A histidine on a helix of the mini-circle protein from Arsenicicoccus faces the binder, amid aromatic and methionine side chains bordered by charged loops. This protein is the target, and the binder is a helical miniprotein of 65 residues.

Target sequence, possibly one domain of the protein: MYAPTTDPEVHMLAGYADSQVDALRASAADLTDDQARQRPARSELCLGGLLRHVTYVLRQHAEGGRSGEIDEAGYHAFMDSFAFDERHTLAEVLAELDHWRAACRERTLRSDPDEESLQPPAPWDGLPAMMGTRRYEMLHLVEELARHAGHADILREQLDGRLVPDLEARAAGREVWDPAAS

Starting binder: MSEEERAREELRKMSLRELFKLNRAVFEGDEEEANKLSPGIDTFSSAFFKVLMEVGPERLKRIMF

Predicted starting complex, target first:
């Protein structure tokens, strides 16, 4: 959601991340577990899997302290984060999303943006762990959430033609924009 | 053809749904399920894990980017 502000930097970054999670959460409104398992795109991504992956990303950012080589359990968890099958329900995924978005927001709000720490490696690109700022880390989270919110927009549209901006407005108690009512 | 090369070819042919199931079975130590999904391959070797971690993210590339 477009919301210019004069807030301090960490509040602005928390607001950016939170607005993307709002869109992601709204994309699942009124869906059944079976609909969340459907794979309407050629990538085989389903909406339930996307929401599980976003929850995984939020948890990683909320816990912090990521550095060094990713171990075997970490690789399995990363791969599993995209799965949504008979073991999962949408209600449970959304509950986990709500928990980890709140934890991630709390960490963001108490952050010093200039603080430096070792950032996780990107082994698929052959990149080792590198020093970065908390600001970079928070900006990268916003970037990733925004890309996945765009994926959710398209997945939802393919499932039943509903539009995430409308779903988001309804979830927030806002009027759905109607261009014919100008 | 090496065991790694054969494993790589087999994993690339699997559906994404099957690949997720295999990943879970291997991680949880479910040998029976892992053998069903990838028969004739030693799915609990370090060599297989290396191939799985290569192919899994490769399959996910288009939804990550």
């Amino acid at each position: 959601m477009y919301a210019p502000t004069t807030d301090p930097e960490v509040h602005m970054l928390a607001g950016y991340a939170d607005s993307q999670v709002d869109a992601l959460r709204a994309s699942a409104a009124d869906l059944t577990d079976d609909q969340a398992r459907q794979r309407p795109a050629r990538s085989e991504l389903c909406l339930g899997g996307l929401l599980r992956h976003v929850t995984y990303v939020l948890r990683q950012h909320a816990e912090g302290g990521r550095s060094g080589e990713i171990d075997e359990a970490g690789y399995h968890a990363f791969m599993d984060s995209f799965a949504f099958d008979e073991r999962h329900t949408l209600a449970e995924v959304l509950a986990e999303l709500d928990h980890w978005r709140a934890a991630c927001r709390e960490r963001t709000l108490r952050s010093d943006p200039d603080e430096e720490s070792l950032q996780p490696p990107a082994p698929w690109d052959g990149l080792p762990a590198m020093m970065g700022t908390r600001r970079y880390e928070m900006l990268h989270l916003v970037e990733e959430l925004a890309r996945h919110a765009g994926h959710a927009d398209i997945l939802r549209e393919q499932l039943d033609g509903r539009l995430v901006p409308d779903l988001e407005a309804r979830a927030a108690g806002r009027e759905v924009w109607d261009p014919a009512a100008s | 053809m090496s065991e790694e090369e054969r494993a790589r070819e087999e994993l690339r042919k699997m559906s994404l749904r099957e690949l997720f199931k295999l990943n879970r079975a291997v991680f949880e130590g479910d040998e029976e399920e892992a053998n069903k999904l990838s028969p004739g391959i030693d799915t609990f070797s370090s060599a297989f894990f290396k191939v799985l971690m290569e192919v899994g993210p490769e399959r996910l590339k288009r939804i990550m980017f």

All structures and effects described here are computed, and none has been confirmed by experiment. Each round tests a binder mutation against the reference, the best design so far.

The first round, F27A, trims a ring on the binder's second helix that rests against the target's Ala73 and His76. The mutation is predicted to be helpful and enters the reference. Ala27 still touches His76 but no longer reaches Ala73, so a small side chain may let the helices settle together more comfortably.

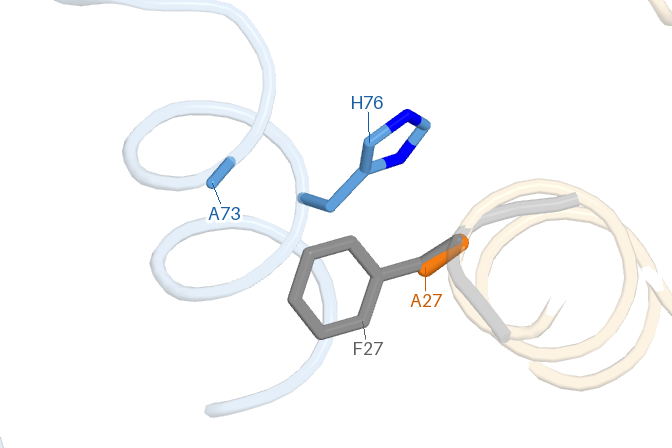
F27A beside target Ala73 and His76, with the old side chain gray, the new one orange and target residues blue. Only one of the repeated predictions is pictured each time, with dashes for its possible hydrogen bonds; the discussion ignores those that don't recur across predictions.

A turn away, N23K replaces an asparagine that hydrogen-bonds to the backbone and side chain of target His76 and leans on Met79. The calculation strongly disfavors it. No reliable binding arrangement emerges, probably because lysine is too long and cannot both donate and accept hydrogen bonds as the amide does.

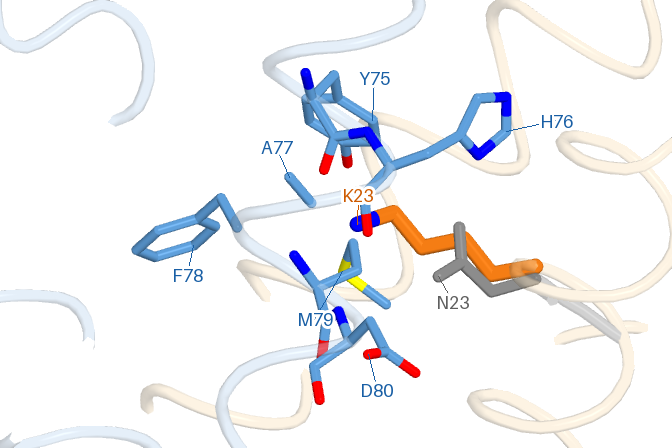
N23K laid onto the reference pose, with target residues Tyr75 through Asp80.

On the binder's fourth helix, M53I alters a methionine that touches the target's Tyr75 and has a backbone hydrogen bond with Trp124. The swap is predicted to be harmless, but without a gain it is not kept. Isoleucine preserves both interactions, suggesting some freedom in hydrophobic shape here.

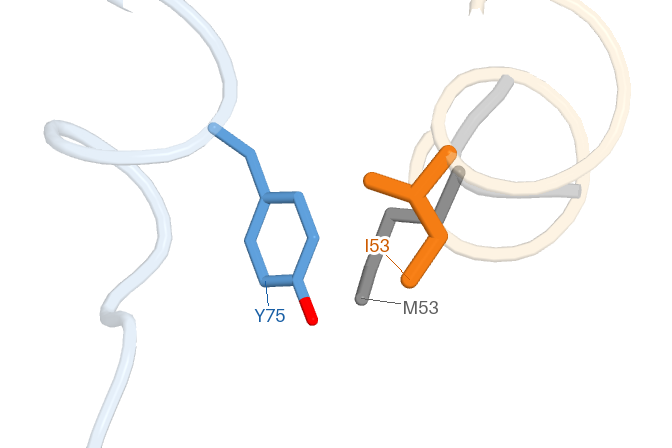
M53I next to target Tyr75.

G56D puts an acid in place of a binder glycine that only grazes the target's Met79. A large predicted loss follows, and Gly56 stays. The binder can no longer be placed with confidence, perhaps because a charged side chain has neither room nor a partner beside the methionine.

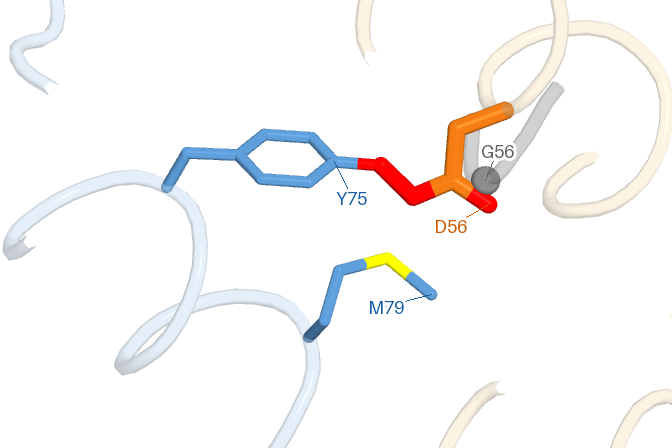
G56D with target Tyr75 and Met79.

Binder Leu52 lightly brushes the target's His76, and L52I moves its branch point closer to the backbone. The predicted effect is negative, so leucine remains. Ile52 gains packing and a backbone hydrogen bond with target Tyr75, while binder Phe49 loses touch with His76. The new contacts may come at the cost of a better fit nearby.

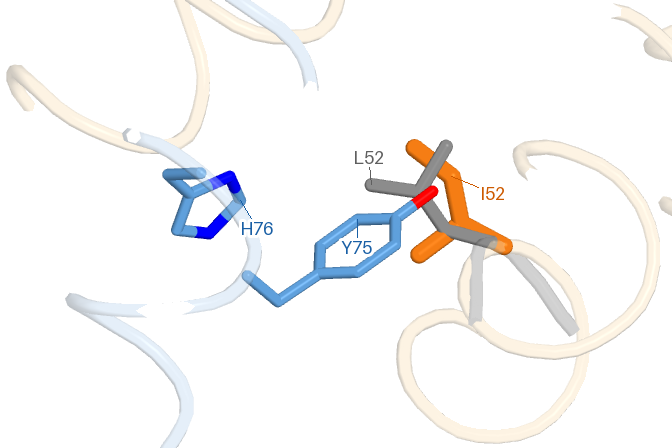
L52I beside target Tyr75 and His76.

S15R lengthens a serine just before the binder's second helix that makes only glancing contact with the target's Glu44. This variant is predicted to bind far more weakly and is dropped. Although arginine could in principle pair with glutamate, no dependable complex results. Serines often cap the start of a helix, and losing such a role could matter more than adding a charge.

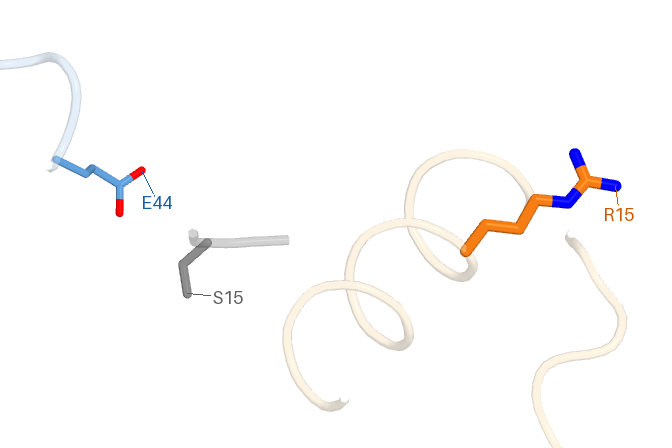
S15R overlaid on the reference pose, near target Glu44.

Its neighbor Leu16 lies against target Glu44 and also forms a backbone hydrogen bond with it; L16K makes this position positive. The mutation is predicted to be very harmful and is set aside. The binder's placement becomes uncertain, which suggests that leucine's nonpolar bulk matters more than a possible salt bridge.

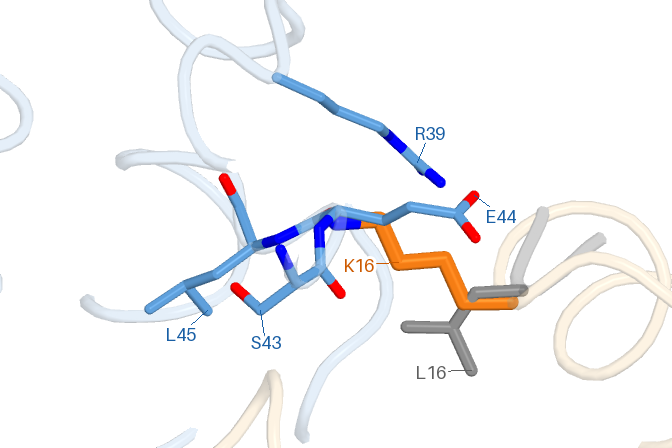
L16K laid onto the reference pose, with target Arg39, Ser43, Glu44 and Leu45.

S15Y offers an uncharged ring in place of the serine that skims target Glu44. The predicted effect is strongly negative, leaving Ser15 in place. Again there is no trustworthy pose. Since tyrosine and arginine fare alike, excess size or the loss of serine's local role is a likelier cause than charge.

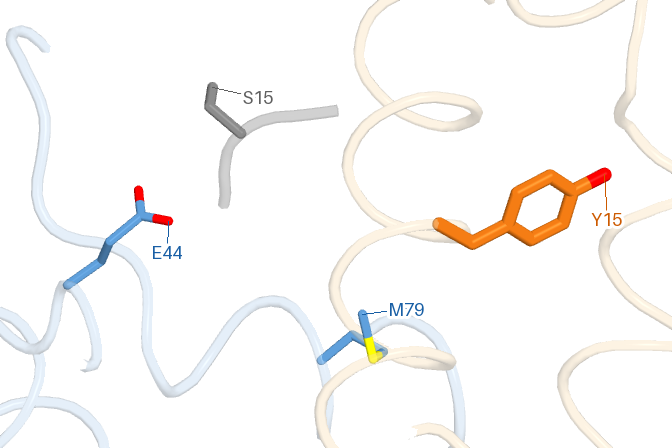
S15Y overlaid on the reference pose, with target Glu44 and Met79.

L16A shortens the leucine that meets target Glu44 through packing and a backbone hydrogen bond. The calculation disfavors it, though less severely than lysine, and Leu16 is retained. Alanine still touches Glu44, but the hydrogen bond is gone. Both substitutions fit a preference for a sizable nonpolar side chain.

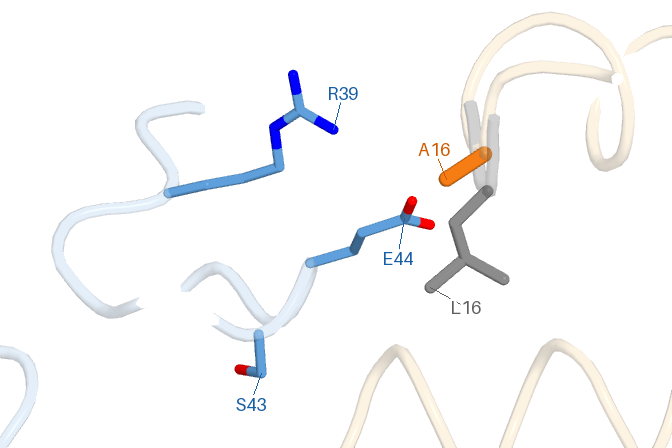
L16A among target Arg39, Ser43 and Glu44.

R17D reverses the charge of a binder arginine that forms a salt bridge with the target's Glu86. The variant is predicted to bind more tightly and becomes the reference, now F27A/R17D. Asp17 pairs with target Arg39 instead, and binder Leu16 gives up its backbone hydrogen bond to Glu44, so that bond appears dispensable. The new pairing may be better placed, and an acid near the start of a helix also tends to stabilize it.

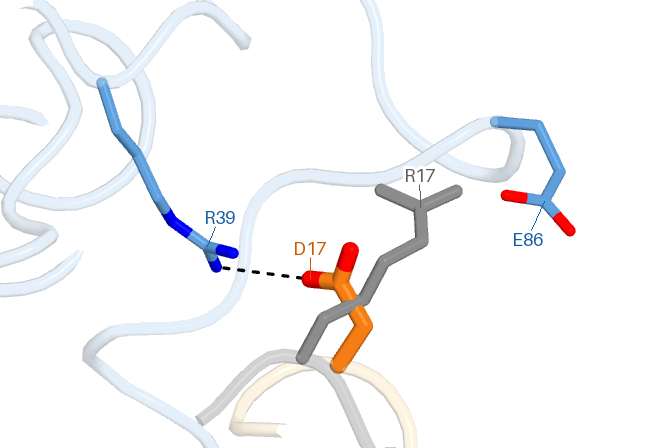
R17D with target Arg39 and Glu86.

G56D returns on this updated reference, where the glycine still sits at the fringe of target Met79. Once more the predicted loss is large, and the mutation is rejected. The complex is again poorly defined, suggesting a local problem that is independent of the charge at binder position 17.

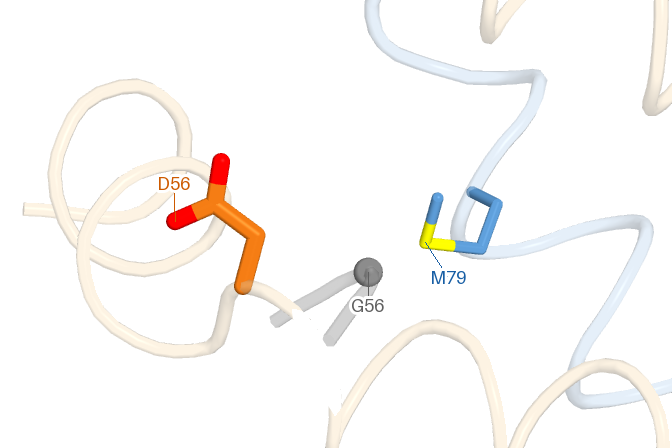
G56D laid onto the reference pose, beside target Met79.

A27Y puts a ring back where the binder's alanine touches the target's His76. It is disfavored by the calculation, so Ala27 carries on. Tyrosine reaches target Ala73 as well as His76, as phenylalanine does, and binder Leu52 picks up target Met79. Both aromatics trail alanine despite their wider contact, which points to a cost of bulk here.

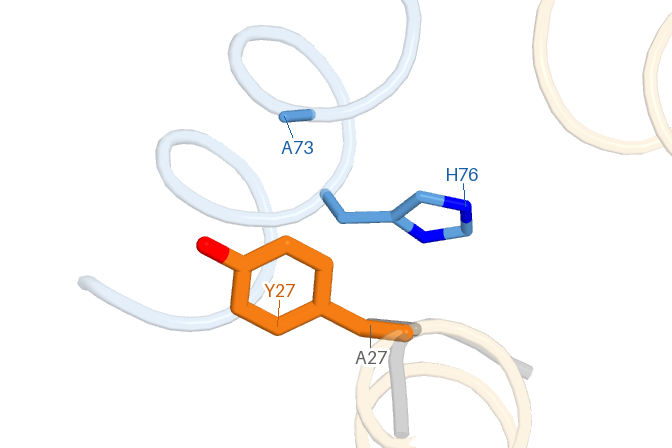
A27Y against target Ala73 and His76.

N23L exchanges the amide that hydrogen-bonds to target His76, and nestles against it and Met79, for a nonpolar group of similar size. The variant is predicted to bind much more weakly and is discarded. It finds no convincing position on the target. Taken with N23K, this implies that asparagine's hydrogen-bonding pattern is what counts.

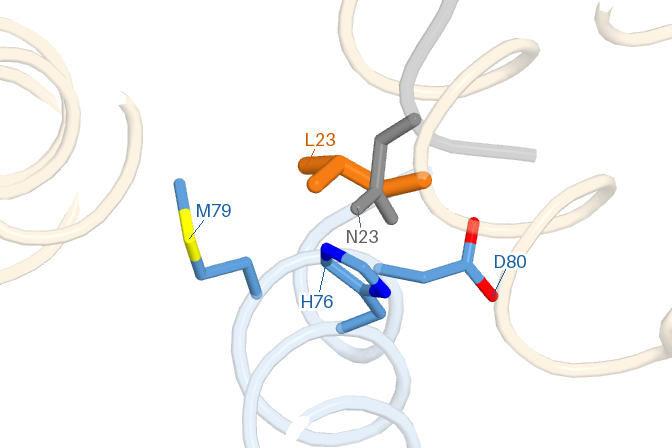
N23L with target His76, Met79 and Asp80.

In the binder's tail, I63S makes a small polar residue of an isoleucine that contacts the target's Leu45 and Phe82. The predicted effect is neutral, and the reference keeps Ile63. Serine holds on to Leu45 but not Phe82, so the latter contact seems to add little from this position.

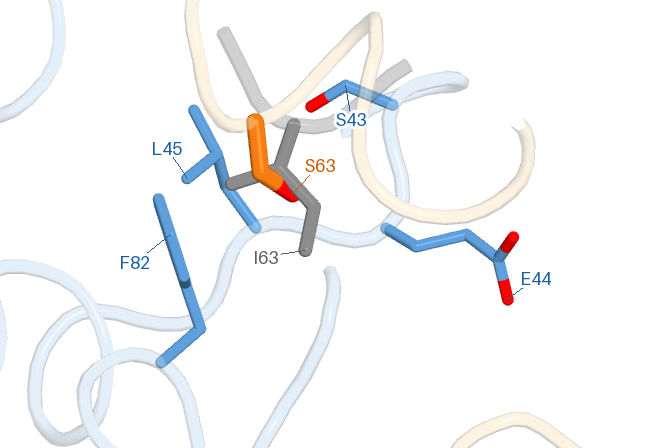
I63S near target Ser43, Glu44, Leu45 and Phe82.

F49Y adds a hydroxyl to a binder ring lying across the target's Glu72, Tyr75 and His76. This is predicted to be harmful and is not adopted. Tyr49 retains only Glu72, although binder Leu52 gains contact with target Met79. Accommodating the hydroxyl probably shifts the ring away from its aromatic partners.

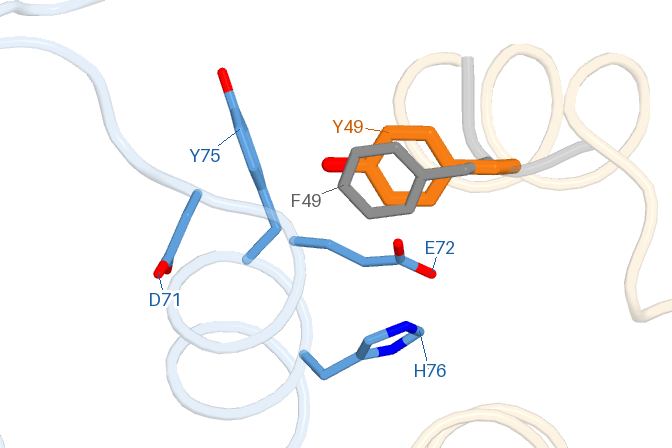
F49Y with target Asp71, Glu72, Tyr75 and His76.

P57F replaces a proline in the binder's fourth helix that touches the target's Trp124. The result is a predicted gain, and the mutation joins the reference. Phe57 meets target Tyr75 and Phe78 as well as Trp124. Elsewhere, binder Phe20 and Met53 gain contact with target Met79 as binder Leu19 loses it, and binder Arg59 forms a salt bridge with target Glu44. The ring likely fills out an aromatic cluster, though removing proline may also ease the helix.

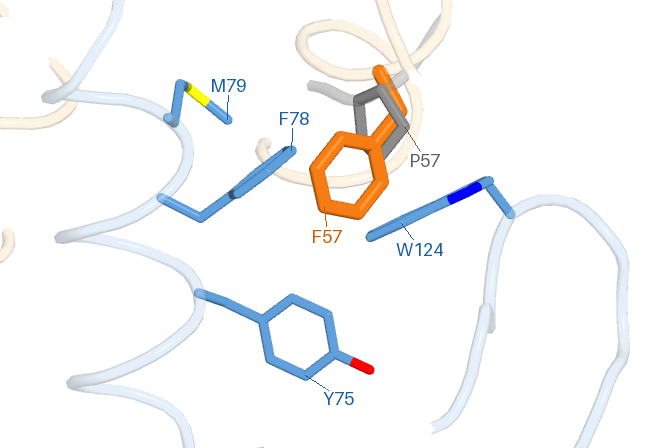
P57F among target Tyr75, Phe78, Met79 and Trp124.

The best design overall is R17D/F27A/P57F. The calculation favors it over the start by a wide margin, and its interface is modelled with confidence.

Final binder: MSEEERAREELRKMSLDELFKLNRAVAEGDEEEANKLSPGIDTFSSAFFKVLMEVGFERLKRIMF

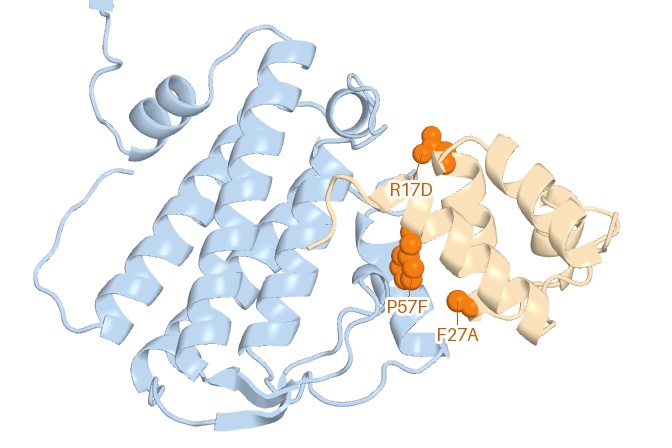
The whole final complex, with the target pale blue, the binder pale orange and the side chains of R17D/F27A/P57F as orange spheres.

The predictions favor a binder that meets the target's His76 with precise polar chemistry and covers the neighboring surface with nonpolar groups. On the binder, that means asparagine at 23, a small residue at 27, phenylalanine at 49, and phenylalanine at 57 facing the target's Tyr75, Phe78 and Trp124. Binder Phe20, Leu60 and Met64 extend this cover over target Phe78, Met79 and Phe82, though no round tests them. Toward the target's charged loop, the preferred binder residues are Ser15, Leu16 and an aspartate at 17 opposite target Arg39. Binder position 53 tolerates isoleucine, and 63 tolerates serine. The calculations argue against bulk at 15, lysine or alanine at 16, losing the amide at 23, aromatics at 27, a hydroxyl on the ring at 49, isoleucine at 52, and aspartate in place of Gly56.